Side-chain swaps in a nanobody against a bacterial DUF2442 protein

A phenylalanine in a loop between two strands is the most distinctive residue of the site examined here, on a DUF2442 domain-containing protein from bacteria. The binder is a nanobody (VHH), and the target sequence may represent only one domain of the protein. All structures and binding outcomes below come from computation, and none has been measured.

Target sequence: MYSGVKEVQPLPDYELLLTFENNEKRIFDMKPCLNKGLFKQLKDISLFNSVHVSFDTIQWDNGLDLCPEFLYTESISYTEKIPLKVQV

Starting nanobody: EVQLVESGGGLVQPGGSLTLSCAASGFTFSNYKMAWYRQAPGKKRELVAFINAYGNPYYMKSVKGRFTISRDNAKNSVYLQMNSLRAEDTAVYYCAANHGKTRVRYWGQGTLVTVSS

Co-folded model of the target and the binder:
């Protein structure tokens, strides 16, 4: 099953809240990536917070991106990470 | 004036190959992430592949190993080499461009690929 990313929200401690096209929400931890190549630039919190959706995945203002399959497979379910009811 | 113009679509037998091209104008091509989407009759438009401004590609699972996306910044062009074509690859293929900072997105008009069985 393929599902692209339709929404992303930066969270504290270099985490991301991802909403996939199937409405599934997952938490992705960027910290393991922050020591690799150009991804070191994302330690700058202003740049980290620029994350947004582009072509079914996320990218930052400097053009870095990650593949949607990696985001899904390496994230954890939002309900497992934060089992609190989401309020509107 | 921004334009994305696709070419190279056509009718091909299963197992055959096609190369799609997308010529871009009206923006600084080298700064844009480029993508191919496709839409089959009765289905929603879906991402096939993208290549970011750094030259790093991504492919949907069903085309990985068969399709190759590439870009030529000197010619302001992005390409999709499609090999081992199957009937399910039949669709209108669209070129798209996106800039990371401005978040502007452009679309081409599409080129039809038909894989006859």
């Amino acid at each position: 099953m393929y599902s692209g990313v339709k929404e992303v929200q930066p969270l504290p401690d270099y985490e991301l809240l991802l909403t996939f096209e199937n409405n599934e929400k997952r938490i992705f931890d960027m910290k393991p990536c922050l020591n690799k190549g150009l991804f070191k630039q994302l330690k700058d919190i202003s740049l980290f917070n620029s994350v947004h959706v582009s072509f079914d995945t996320i990218q930052w203002d400097n053009g870095l991106d990650l593949c949607p399959e990696f985001l899904y497979t390496e994230s954890i379910s939002y309900t497992e990470k934060i089992p609190l009811k989401v309020q509107v | 004036e921004v334009q994305l113009v696709e070419s190279g679509g056509g009718l091909v037998q299963p197992g055959g190959s096609l190369t799609l091209s997308c010529a871009a104008s009206g923006f600084t091509f080298s700064n844009y992430k480029m993508a191919w989407y496709r839409q089959a009759p009765g289905k929603k438009r879906e991402l096939v592949a993208f290549i970011n401004a750094y030259g790093n590609p991504y492919y949907m699972k069903s085309v990985k190993g068969r399709f190759t996306i590439s870009r030529d910044n000197a010619k302001n062009s992005v390409y999709l080499q499609m090999n081992s074509l199957r009937a399910e690859d039949t669709a209108v293929y669209y070129c798209a461009a996106n800039h990371g900072k401005t978040r502007v997105r452009y679309w081409g008009q599409g080129t039809l690929v038909t894989v006859s069985s």

Numbering is sequential along each chain and follows no antibody scheme. In the starting complex the phenylalanine, target F55, touches binder residues K33, A35, Y37, L47, A96, N98 and R105. CDR2 meets target L38 and the stretch from N62 to P68, while CDR3 reaches target H52, Q59 and D61. Each variant is made from the best design so far, called the reference, and is ranked against it. The starting nanobody is the first reference.

(1) Y54I replaces a CDR2 tyrosine that lies against target L38, N62, G63 and L64 and hydrogen-bonds to the N62 backbone. In this model, the swap appears to leave the binder far worse at binding the target. No reliable complex emerges, so the cause can only be inferred: isoleucine has neither the broad ring nor the hydroxyl of tyrosine. The reference is unchanged.

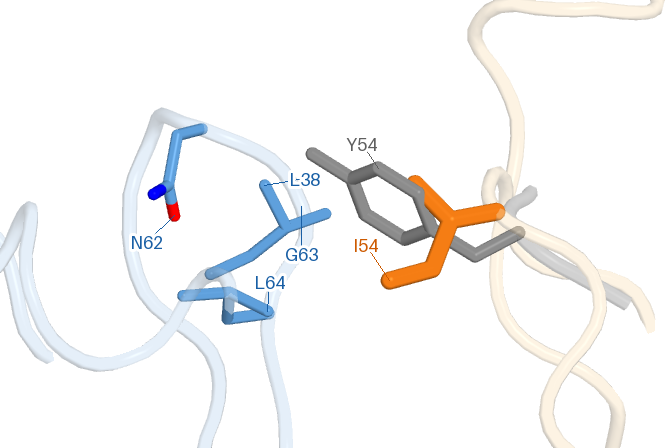
Close-up of Y54I, with the old side chain in gray, the new one in orange and target L38, N62, G63 and L64 in blue. Here and below, any dashes link polar atoms that lie close in one sampled model; the text goes by what most predictions agree on, which may be fewer bonds.

(2) A35L enlarges a CDR1 alanine whose methyl group touches target F55. After this swap, the binder is predicted to bind much more loosely, and its position on the target becomes uncertain. Leucine is hydrophobic, but it probably needs space that the phenylalanine ring occupies. Alanine stays.

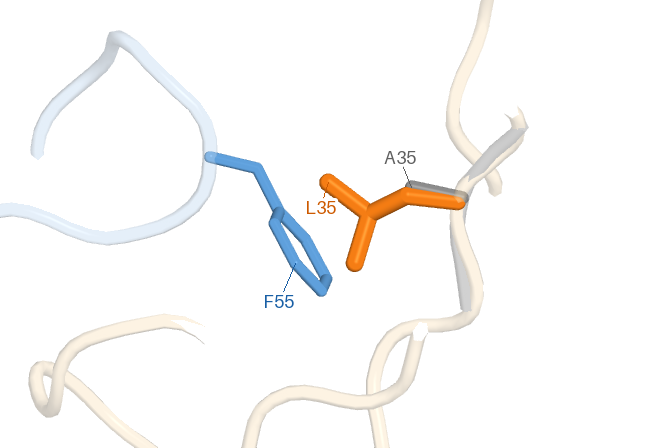
A35L beside target F55, with the variant laid onto the earlier design's pose.

(3) This variant pairs Y54I with R105M in CDR3. The tyrosine contacts target L38 and N62 to L64, and the arginine rests against target F55. Predicted affinity decreases relative to the reference, and neither swap is kept. The loss is milder than with Y54I alone, so methionine may offset some of it, but there is no dependable structure to show how.

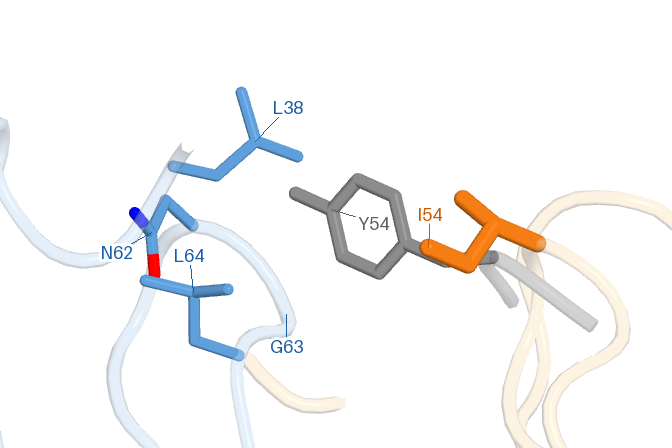
The Y54I swap with target L38, N62, G63 and L64.

(4) A96F puts an aromatic ring on a CDR3 alanine that also touches target F55. The model suggests that this leaves the binder far worse at binding, with no trustworthy bound arrangement. Two aromatic rings can pack well together when there is room, but here the new one probably obstructs F55. The swap is dropped.

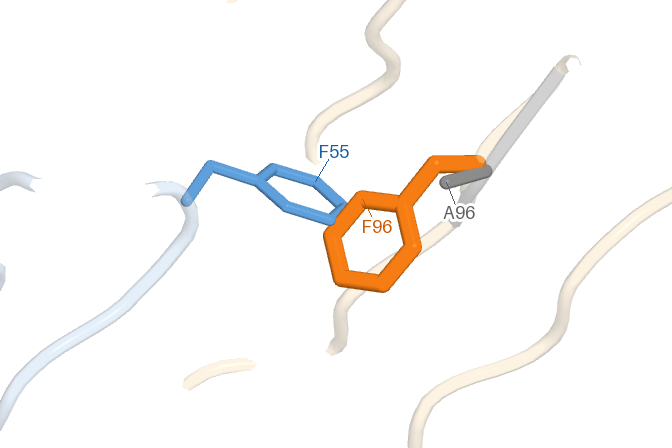
A96F beside target F55, superimposed on the earlier design's pose.

(5) G100S adds a small side chain to a CDR3 glycine whose only contact is a hydrogen bond from its backbone to target H52. After the swap, the binder is expected to bind tighter. Serine keeps that bond, touches target D61 and forms hydrogen bonds to the backbone of D61 and G63. A compact side chain seems to fill unused space beside this target loop. The variant becomes the reference.

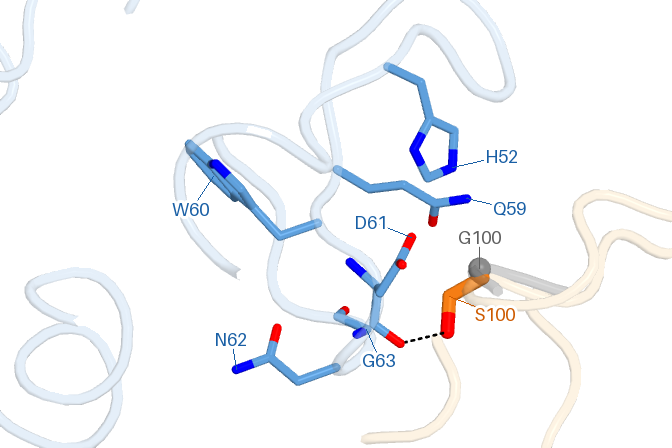
G100S with target H52 and Q59 to G63.

(6) S100R exchanges that serine, with its bonds to target H52, D61 and G63, for arginine. Computed affinity falls steeply against the new reference, and the binder can no longer be placed with confidence. A positive charge might seem suited to the acidic D61, but arginine is probably too long for the space. Serine is retained.

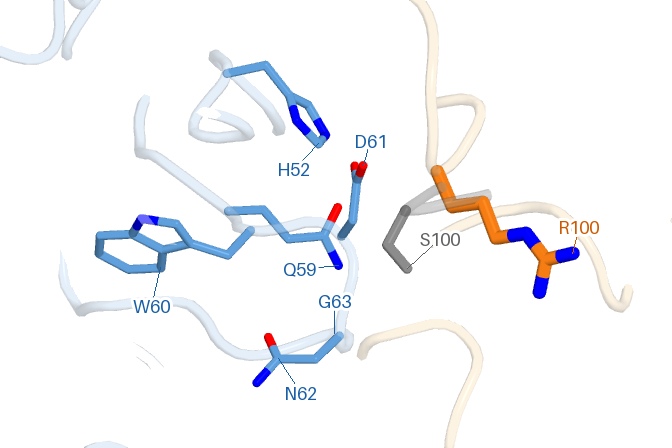
S100R with target H52 and Q59 to G63.

(7) A35T replaces the CDR1 alanine against target F55 with threonine. In this model, the binder appears much worse at binding, and no credible complex is obtained. Threonine is smaller and more polar than leucine, yet both fare badly, which suggests that even modest added bulk crowds F55. The reference stands.

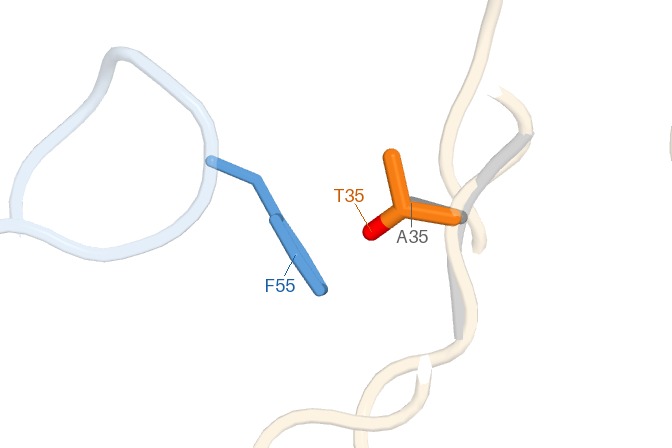
A35T beside target F55, laid onto the earlier design's pose.

(8) S100K introduces lysine where the binder's serine meets target H52, D61 and G63. After this swap, binding is expected to be far looser, and the new contacts cannot be assigned. As with arginine, a long, positively charged side chain seems unable to fit so close to the target's backbone. The variant is set aside.

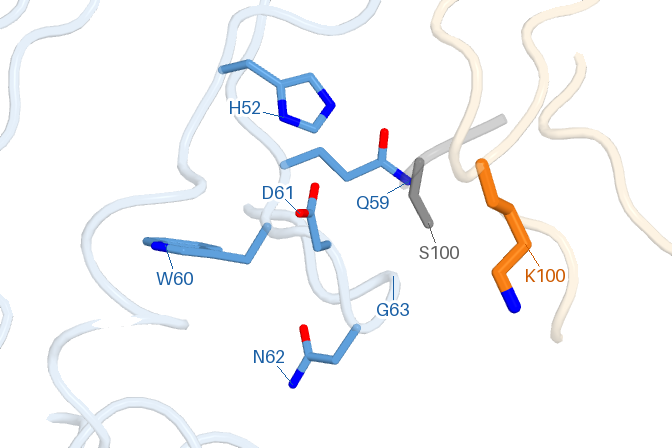
S100K with target H52 and Q59 to G63.

(9) K101Y changes the next CDR3 residue, a lysine that lies against target D61. Predicted affinity is maintained at about the level of the reference. Tyrosine leans on D61 as lysine does, which suggests that the contact depends more on side-chain surface than on positive charge. With no clear gain, the reference keeps K101.

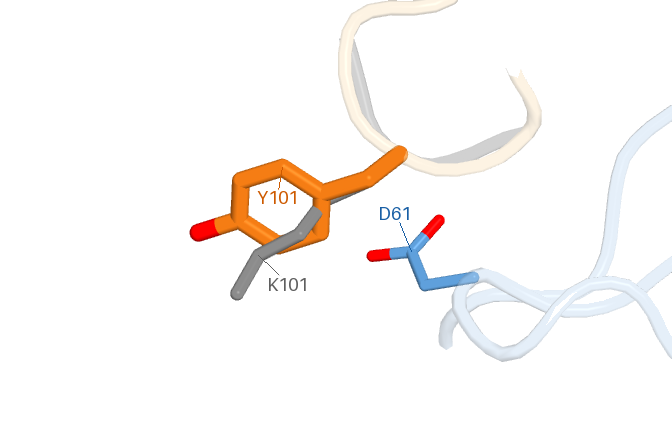
K101Y next to target D61.

(10) A53I enlarges a CDR2 alanine that has no consistent contact with the target. In this model, the swap appears to make the binder better at binding. Isoleucine reaches target G63, whose lack of a side chain leaves the backbone accessible, and the added packing plausibly accounts for the gain. The reference now carries A53I and G100S.

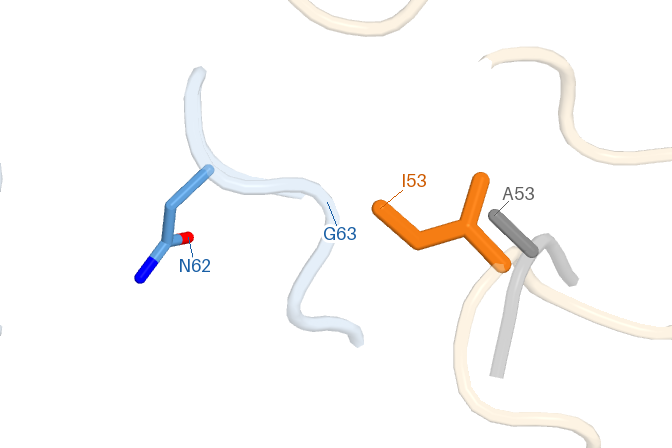
A53I with target N62 and G63.

(11) K33M removes the charge from a CDR1 lysine that flanks target F55 and forms a salt bridge with target D65. After the swap, the binder is predicted to hold the target much more loosely. Methionine touches both residues but cannot form the salt bridge. Binder N98 also loses its hydrogen bond to target Q59, and binder S100 shifts its packing from D61 to Q59. Leaving D65 without its charged partner is probably the main cost, and lysine stays.

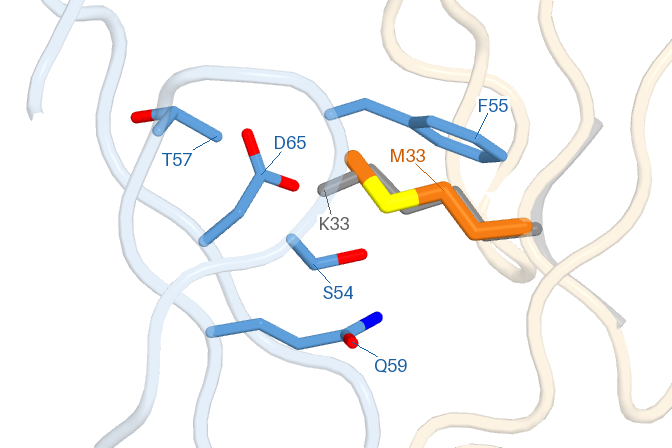
K33M among target S54, F55, T57, Q59 and D65.

(12) Y54I is now made beside binder I53, in a reference whose tyrosine covers target L38, G63 and L64 and bonds to the N62 backbone. Modelled affinity decreases sharply. Isoleucine at position 54 makes no lasting contact with the target, although binder K33 gains a hydrogen bond to target Q59. The shorter, branched side chain apparently cannot span the gap, so tyrosine is kept.

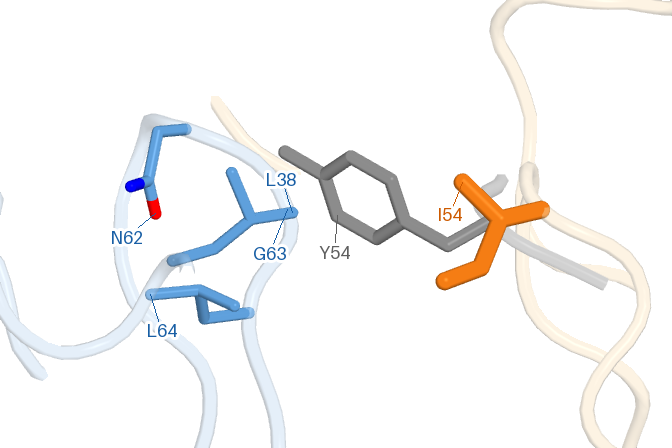
Y54I near target L38, N62, G63 and L64.

(13) A35T is repeated on the current reference, again altering the alanine that touches target F55. In this model, it appears to leave the binder far worse at binding, with no well-defined complex. The gains at binder positions 53 and 100 do not seem to compensate for crowding the ring. The swap is not carried forward.

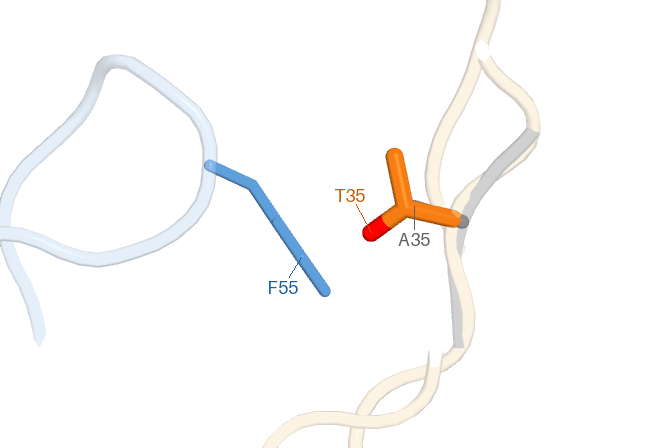
A35T and target F55, with the variant placed on the earlier design's pose.

(14) F50H substitutes histidine for a CDR2 phenylalanine that contacts target F55, T57 and D65. After this swap, the binder is predicted to bind more loosely. Histidine still touches F55 and gains a hydrogen bond to target D56, but loses T57 and D65. One possible reason is that a single bond does not repay the cost of burying a bulky polar ring. The reference is unchanged.

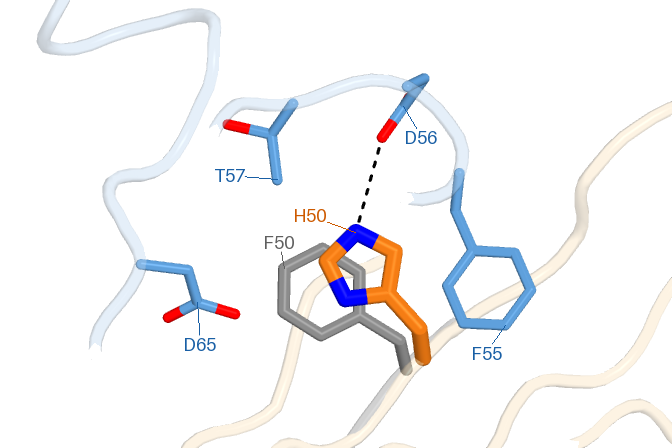
F50H with target F55, D56, T57 and D65.

(15) Y58I replaces a CDR2 tyrosine that rests on target C67 and P68. Relative to the reference, predicted affinity drops greatly. Isoleucine retains only C67, and binder A96 loses touch with target F55, while binder K33 gains a hydrogen bond to target Q59. Aromatic rings pack well against proline, and losing that support may shift the binder's seating. Tyrosine remains.

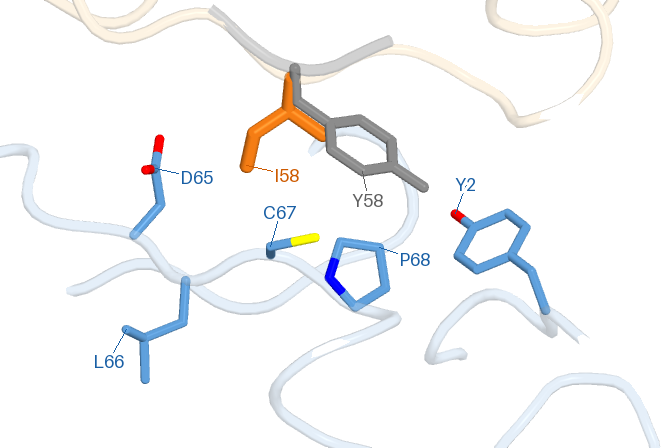
Y58I with target Y2, D65, L66, C67 and P68.

(16) Y54A cuts back to a methyl group the tyrosine that meets target L38 and N62 to L64. The model indicates a binder that is much worse at binding and cannot be positioned reliably. Since alanine and isoleucine both do poorly, the likely cause is loss of the tyrosine's reach and hydrogen bond, more than any clash. The variant is discarded.

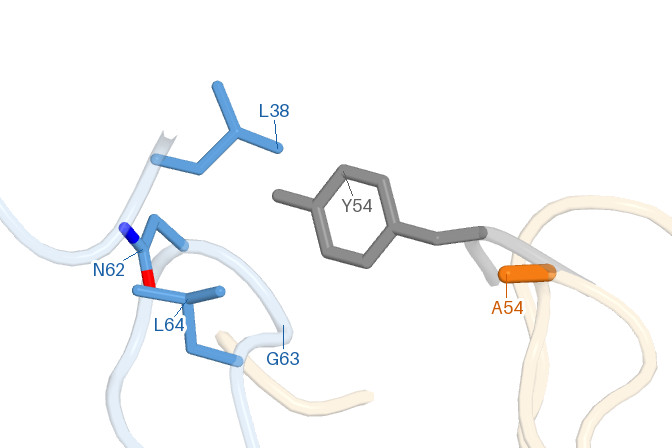
Y54A with target L38, N62, G63 and L64.

(17) K101N shortens the CDR3 lysine that lies along target D61. After the swap, the binder is expected to bind more loosely. Asparagine only grazes D61, and binder F50 loses its contact with target D65. Given that tyrosine is tolerated, this position seems to need a side chain long enough to reach D61. Lysine is retained.

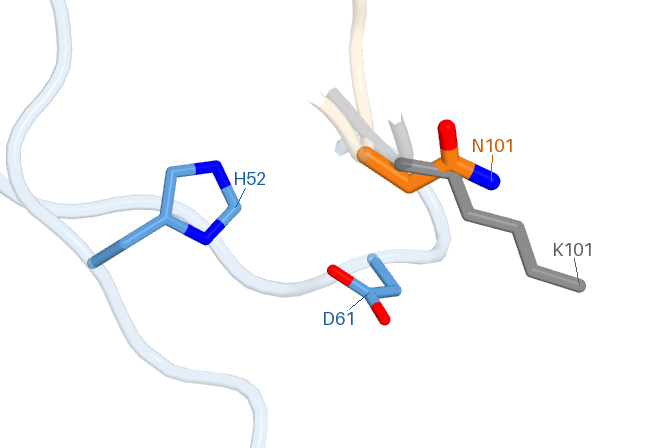
K101N with target H52 and D61.

(18) S100P and R105S are made together in CDR3. In the reference, S100 hydrogen-bonds to target H52 and D61 and touches D61, while R105 lies against target F55. Predicted affinity increases. Proline preserves the backbone bond to H52, gives up the bond to D61 and settles against target Q59 and G63, whereas S105 makes no regular contact. Proline is compact and may also stiffen the loop, but neither swap is tested alone, so the gain belongs to the pair. Both join A53I in the reference.

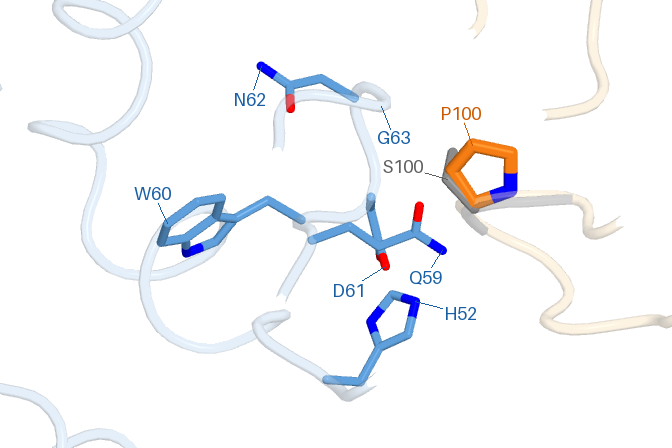
S100P with target H52 and Q59 to G63.

(19) F50S removes the CDR2 ring that contacts target F55, T57 and D65. In this model, the swap appears to leave the binder better at binding the target. Serine itself hardly reaches F55, but binder Y58 now lies against target T57 and hydrogen-bonds to the F55 backbone, and binder K33 bonds to the backbone of target S54. A small residue may let these neighbours settle closer, which the rings of phenylalanine and histidine would hinder. The swap is kept.

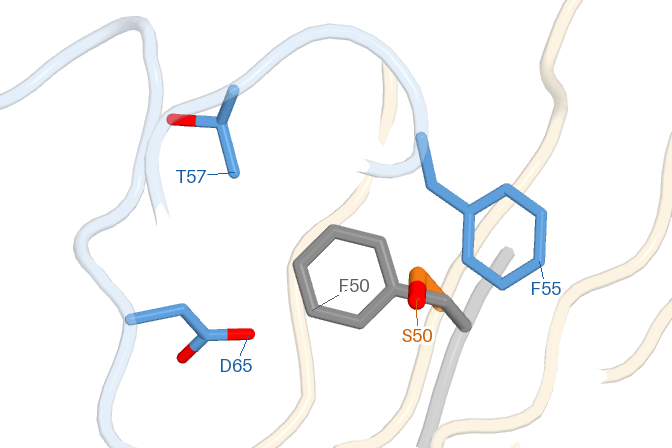
F50S with target F55, T57 and D65.

Variant 19 is the best design overall. It carries F50S, A53I, G100P and R105S relative to the starting nanobody, is predicted to bind far better, and has a confidently modelled interface.

Final nanobody: EVQLVESGGGLVQPGGSLTLSCAASGFTFSNYKMAWYRQAPGKKRELVASINIYGNPYYMKSVKGRFTISRDNAKNSVYLQMNSLRAEDTAVYYCAANHPKTRVSYWGQGTLVTVSS

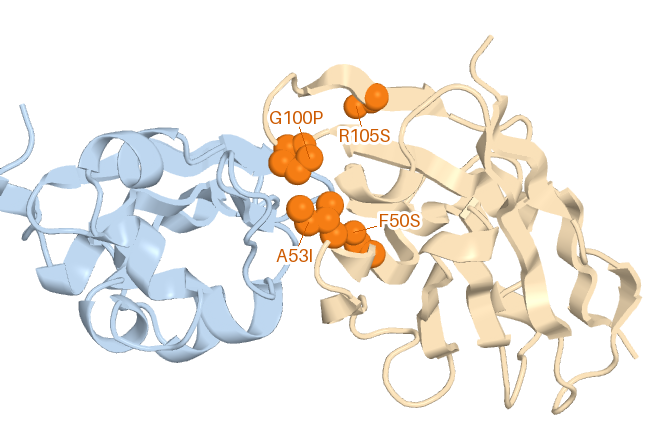
The whole final complex, with the target in pale blue, the binder in pale orange and the side chains that differ from the start as orange spheres.

The predictions favor a binder that surrounds target F55 while leaving room for its ring. Binder K33, Y37, L47 and N98 line this recess together with A35 and A96, which are best left as alanines. The polar surroundings call for matching partners: binder K33 and N52 for target D65, N98 for target S54 and Q59, and R103 for target H52 and D61. Binder K64 also pairs with target E69 in the final complex. Of these polar residues only K33 is varied, and its charge appears important.

In CDR2, the predictions favor tyrosine at 54 against target L38 and N62 to L64, tyrosine at 58 against C67 and P68, isoleucine at 53 against G63, and a small serine at 50. In CDR3 they favor a compact residue at 100, either serine or, together with R105S, proline, and a long one such as lysine or tyrosine at 101. They argue against added bulk at binder positions 35 and 96, long basic residues at 100, histidine at 50, a shortened side chain at 101, and loss of the charge at 33 or of either CDR2 tyrosine at the interface.